The target is an anti-sigma factor antagonist from Bacillales: MLKYECFEKSSLLEVTLIGDLDIDGTKIINEKLIPQLMKSKKINVNFEQVPFVDSSGVGLLINLVKTIRENDGNITISNISQDIHDVFEILQITEILGKETFIES

The starting nanobody, numbered sequentially along its chain: QVQLQESGGGLVQPGGSLRLSCAASGFDISDFAMSWVRQAPGEGREWVSDIIPAIDRTYYADSVKGRFTIARDNVKNTLYLLMDSLKSDDTAVYYCARTVLGTRRLRRIDYWGQGTQVTVSS

All structures and binding changes here come from computational prediction, and none was measured.

## Candidate 1

I52S/A54Q/G102M ranked far worse than the starting design. In the binder's CDR2, I52 had rested against target S55, and A54 had grazed target S55, S56 and G59. In CDR3, G102 had skimmed target V53, D54 and V87. The variant could not be placed reliably, so crowding by the two larger side chains is only a possible explanation.

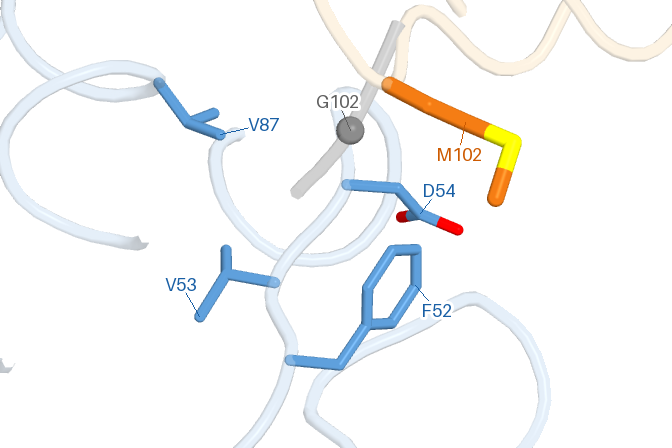
G102M beside target F52, V53, D54 and V87, with the old side chain gray, the new one orange and target residues blue. These views use one predicted model apiece and draw its polar contacts as dashes; a bond that most other predictions lack is treated as absent in the text.

## Candidate 2

A54W/R57Y/L101I was predicted to diminish binding. Binder R57 had formed a salt bridge with target E95, which neutral tyrosine cannot do, and binder L101 had made a backbone hydrogen bond with target S55. Tryptophan also added considerable bulk near that serine. No dependable complex emerged to show which change mattered.

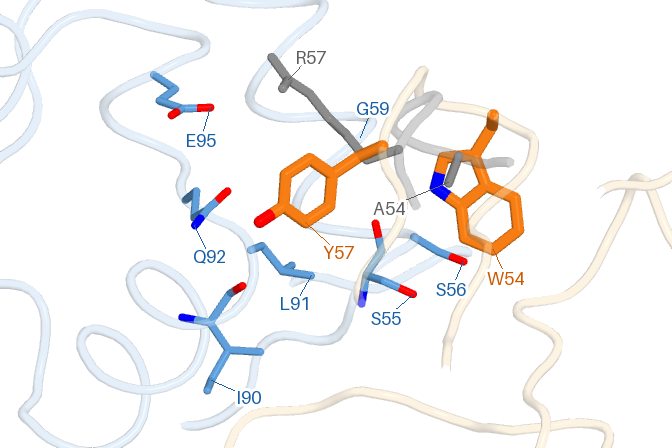
A54W/R57Y laid onto the earlier pose, near target S55, S56, G59 and E95.

## Candidate 3

G102A ranked far better and became the working design. Where glycine had only brushed the surface, alanine packed against target F52 and D54. Nearby in CDR3, L101 gained contact with target I90, and R104 gained packing and a salt bridge with target D83. Alanine adds a methyl group and restricts backbone motion, so it plausibly filled a small gap while steadying the loop.

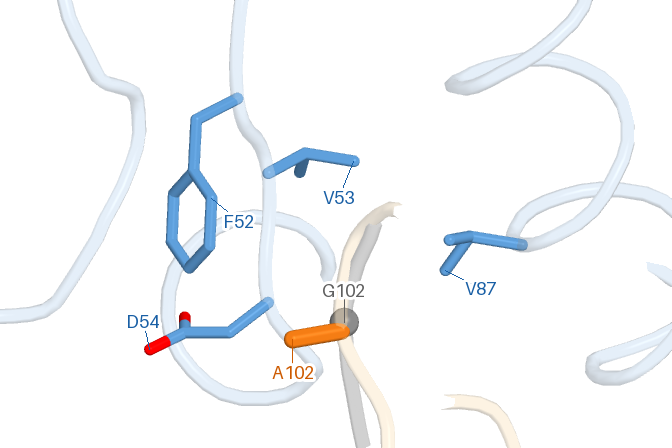
G102A with target F52, V53, D54 and V87.

## Candidate 4

L101F/T103L/L106R was expected to hurt binding badly and gave no trustworthy pose. The two CDR3 leucines had together covered target V87, I90 and L91, a hydrophobic patch that seems a poor home for charged arginine. Binder T103 had hydrogen-bonded to the backbone of target V53 through both its backbone and its hydroxyl, a group leucine lacks.

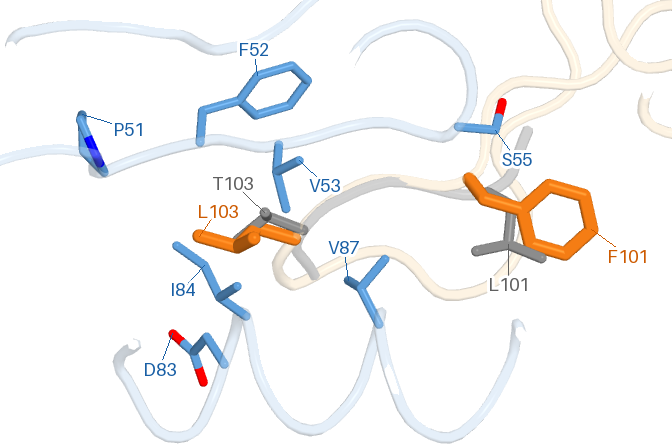
L101F/T103L near target F52, V53, S55, D83 and V87.

## Candidate 5

R57K/T103I ranked far worse. In the working design, R57 lay against target I96, while T103 touched target F52 and D83. Lysine kept the charge and isoleucine the branching, but threonine's hydroxyl was lost. That loss or the added bulk may have mattered, though the binding mode was too uncertain to tell.

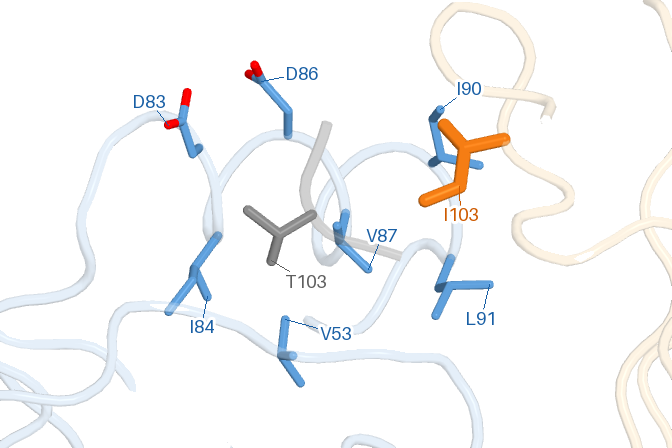
T103I laid onto the earlier pose, near target V53, D83, I84 and V87.

## Candidate 6

I29F/R108T was predicted to boost binding, and both substitutions joined the working design. Neither position, in CDR1 and CDR3 respectively, touched the target consistently before or after. The contacts do not explain the gain, although an effect on loop shape is conceivable.

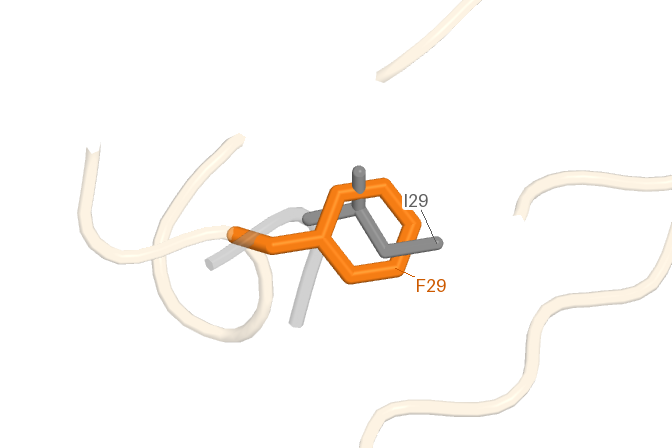
I29F, with no target residue close enough to draw.

## Candidate 7

A54V/T103I/L106R ranked far below the working design. Binder L106 had lain across target D86, V87 and I90. Arginine might in principle pair with that aspartate, but no credible complex appeared. Since the candidate also enlarged binder residue 54 and removed the T103 hydroxyl, the cause remained unresolved.

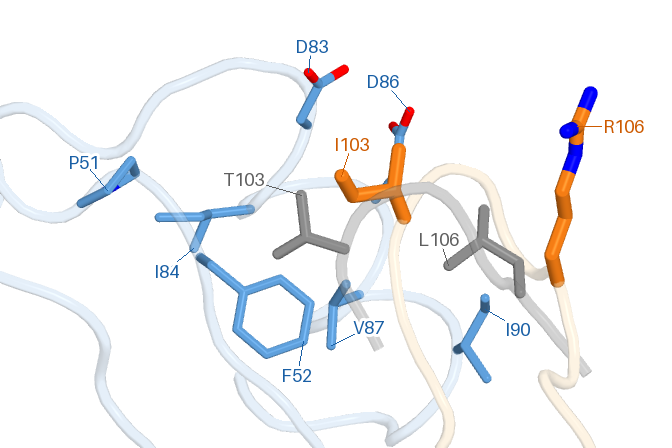
T103I/L106R near target F52, D83, D86, V87 and I90.

## Candidate 8

D28T/A33M/I109V was predicted to diminish binding sharply. None of these binder positions had held a lasting contact, but the new M33 in CDR1 reached target S55. Binder R57 gained a hydrogen bond to target Q92, and binder T103 packed more widely. Meanwhile, binder I55, R104 and L106 lost packing with target V58, D83 and D86, respectively. Those losses may have outweighed the gains.

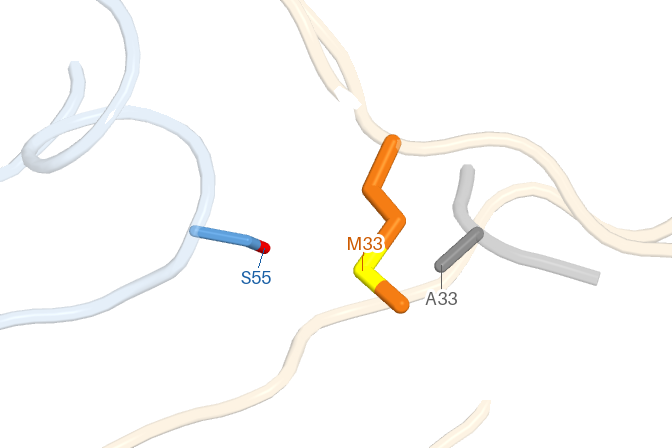
A33M beside target S55.

## Candidate 9

R57Y/Y59L/R104Y ranked far worse. In CDR2, Y57 added contact with target I62, while L59 still touched target L91 and Q92 but lost tyrosine's hydrogen bond to the L91 backbone. Binder Y104 replaced the salt bridge to target D83 with a hydrogen bond. Despite new contacts around target S56 and G59, binder I55 and L101 shed hydrophobic packing. Either the polar or the packing losses could account for the drop.

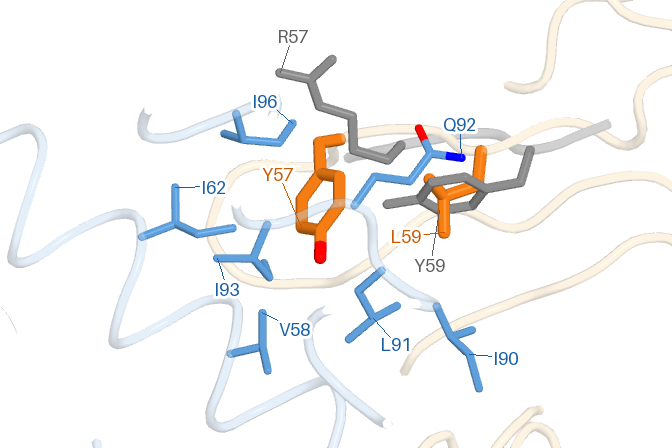
R57Y/Y59L with target I62, L91, Q92 and I96.

## Candidate 10

I109V alone left the ranking essentially unchanged and was not kept. Neither side chain at this CDR3 position engaged the target. This suggests that I109V by itself did not cause the decline of candidate 8.

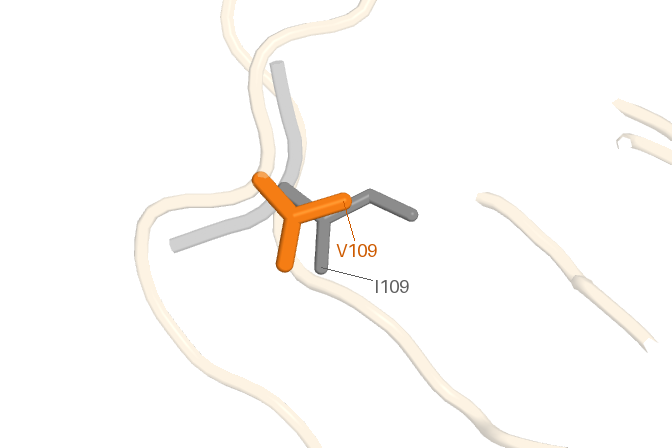
I109V, with no target residue within drawing range.

## Candidate 11

R105Y was expected to hurt binding severely. This CDR3 arginine had no persistent partner on the target, yet replacing it left the nanobody without a reliable placement. The contacts offer no explanation, and the result shows that a residue without contacts is not necessarily free to change.

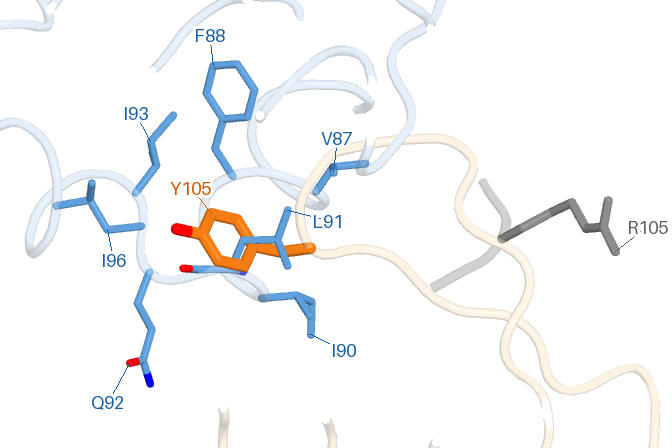
R105Y laid onto the earlier pose, near target V87, F88, I90 and L91.

## Candidate 12

I55V/A102Y/T103R ranked far worse, with no convincing pose. Binder I55 had nestled among target V58, I62 and L91, and valine has less reach into such a hydrophobic cluster. Tyrosine and arginine may also have been too large to lie beside target F52, as the small CDR3 residues had.

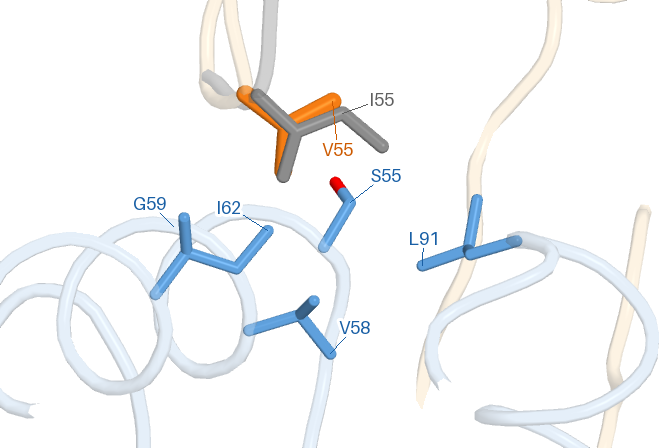
I55V with target V58, I62 and L91.

## Candidate 13

T99S ranked worse and was set aside. Removing a methyl group from this CDR3 residue changed no direct contact, since it had no stable one. Binder L101 even gained packing on target V87, so the contacts leave the decline unexplained.

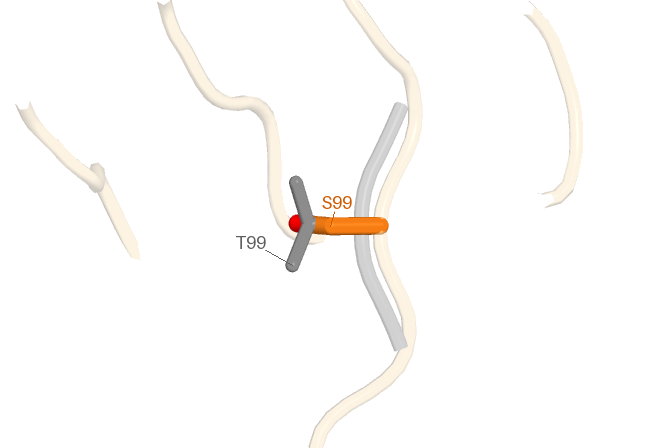
T99S, with no target residue near enough to show.

## Candidate 14

T103M/R104K was predicted to diminish binding greatly. Binder M103 kept the backbone pairing with target V53 and spread onto target P51, V53, I84 and V87, but lacked the hydroxyl's hydrogen bond. Binder K104 retained the salt bridge to target D83 while losing its packing there. Broader hydrophobic contact was evidently not enough, though neither substitution was tested alone.

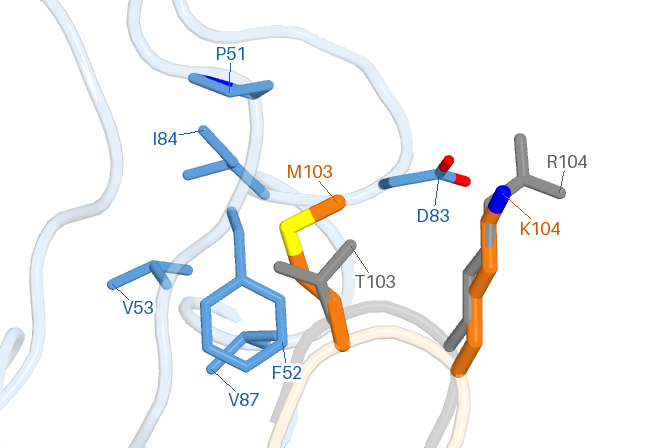
T103M/R104K with target P51, F52, V53, D83, I84 and V87.

## Candidate 15

A33M/T99S/D110V was expected to help binding, and all three substitutions entered the working design. Binder M33 only grazed target S55, while S99 and V110 in CDR3 made no regular contact. Binder T103 gained packing on target V53 and I84 but lost its side-chain hydrogen bond, so that bond appears dispensable. Binder R104 lost packing on target D83.

A33M had belonged to a much poorer candidate, and T99S had ranked worse alone. The gain could therefore reflect D110V or the combination.

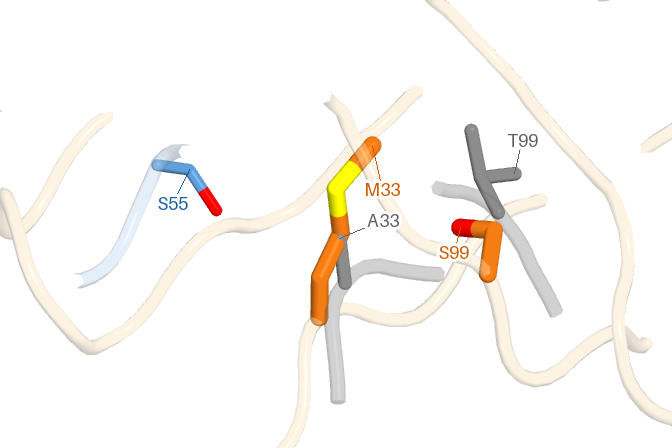
A33M/T99S, shown with target S55.

## Candidate 16

T103F/L106R ranked far worse and could not be positioned with confidence. Binder T103 had been surrounded by target F52, V53, D83, I84 and V87, probably leaving little room for a ring. L106R again put a charge where leucine had covered target V87 and I90, but again came with a change at binder position 103.

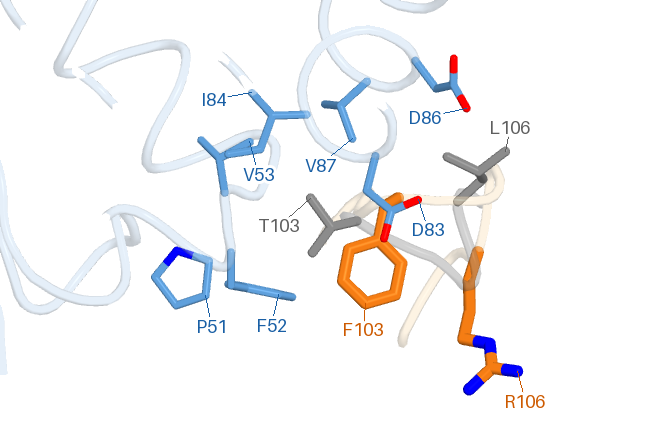
T103F/L106R near target F52, V53, D83, D86 and V87.

## Candidate 17

D31L/R57I/A102S was predicted to diminish binding substantially. In CDR1, L31 reached target I23 and made a backbone hydrogen bond to target S56. Binder I57 added target I62, and binder S102 kept alanine's partners. However, binder I55 lost target V58 and L91, and binder L106 lost target D86. As in candidate 9, new contacts may have come at the expense of more useful ones.

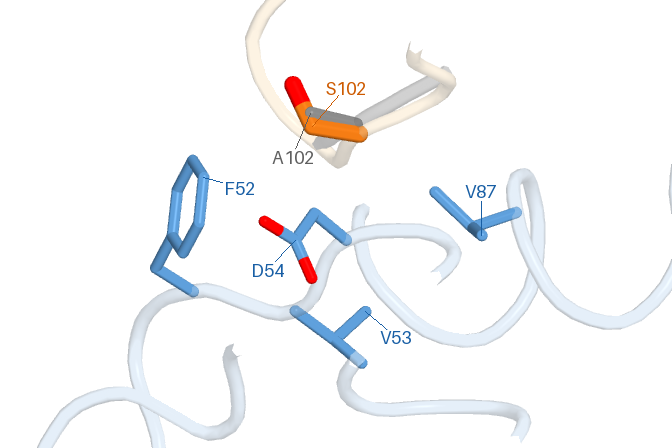
A102S with target F52, V53, D54 and V87.

## Candidate 18

A54T/R107M ranked far worse, and its binding mode was uncertain. Binder A54 had lightly touched target S55, S56 and G59, as R107 in CDR3 had target I90. This was another poor result with a larger residue at binder position 54, suggesting limited space against that target helix.

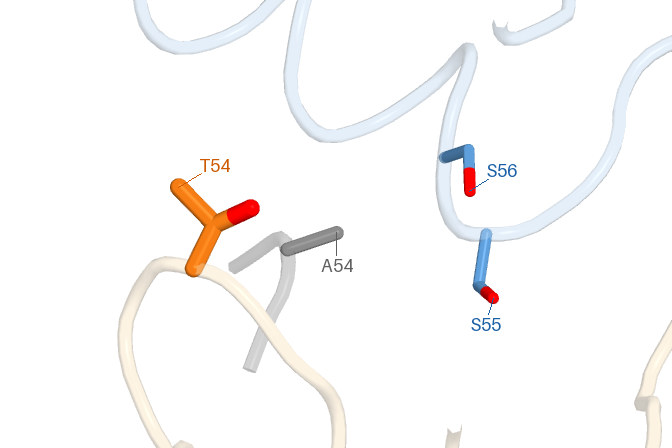
A54T laid onto the earlier pose, beside target S55 and S56.

## Candidate 19

L101Q/A102T was expected to hurt binding greatly and yielded no dependable complex. Binder L101 had covered target V87, I90 and L91, which polar glutamine would probably match poorly. Branched threonine may also have crowded the spot alanine occupied against target F52 and D54.

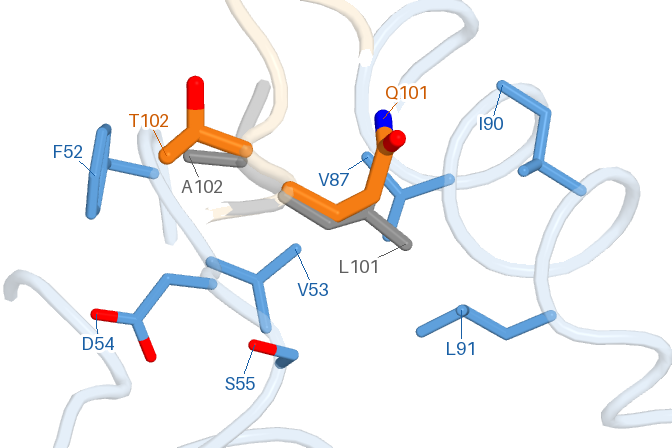
L101Q/A102T near target F52, D54, V87, I90 and L91.

## The resulting design

The best design was candidate 15, which carried I29F/A33M/T99S/G102A/R108T/D110V. It ranked far better than the start and had a confidently predicted interface.

Its sequence: QVQLQESGGGLVQPGGSLRLSCAASGFDFSDFMMSWVRQAPGEGREWVSDIIPAIDRTYYADSVKGRFTIARDNVKNTLYLLMDSLKSDDTAVYYCARSVLATRRLRTIVYWGQGTQVTVSS

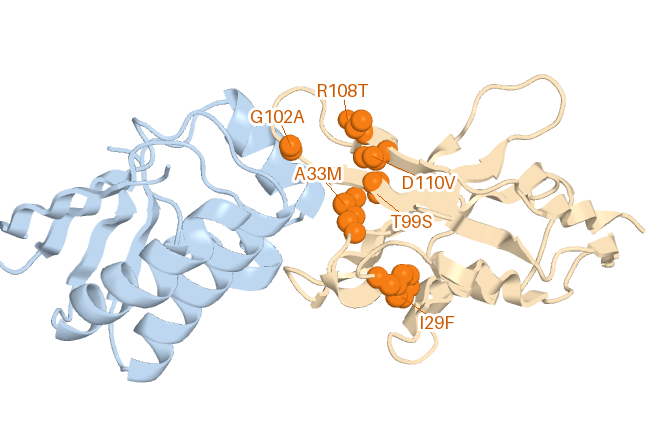
The whole final complex, with the target pale blue, the binder pale orange and side chains that differ from the start as orange spheres.

## What the target wants

The predictions favor a CDR3 whose backbone hydrogen-bonds to target S55 and V53 through binder positions 101 and 103. They favor alanine at 102, the only substitution that improved the ranking on its own, and compact threonine at 103. Leucines at 101 and 106 suit the hydrophobic helix face formed by target V87, I90 and L91.

In CDR2, they favor hydrophobic I55 against target V58, I62 and L91, and the long R57 side chain against target I96. Binder Y59 supplies both a ring for packing and a hydroxyl for the backbone of target L91.

The predictions argue against enlarging binder residues 54, 102 and 103, placing polar or charged side chains at 101 and 106, or trading I55 packing for contacts elsewhere, although that evidence comes from combined substitutions. They also disfavor tyrosine in place of binder R105, so loop positions without direct contacts deserve testing both singly and in combination.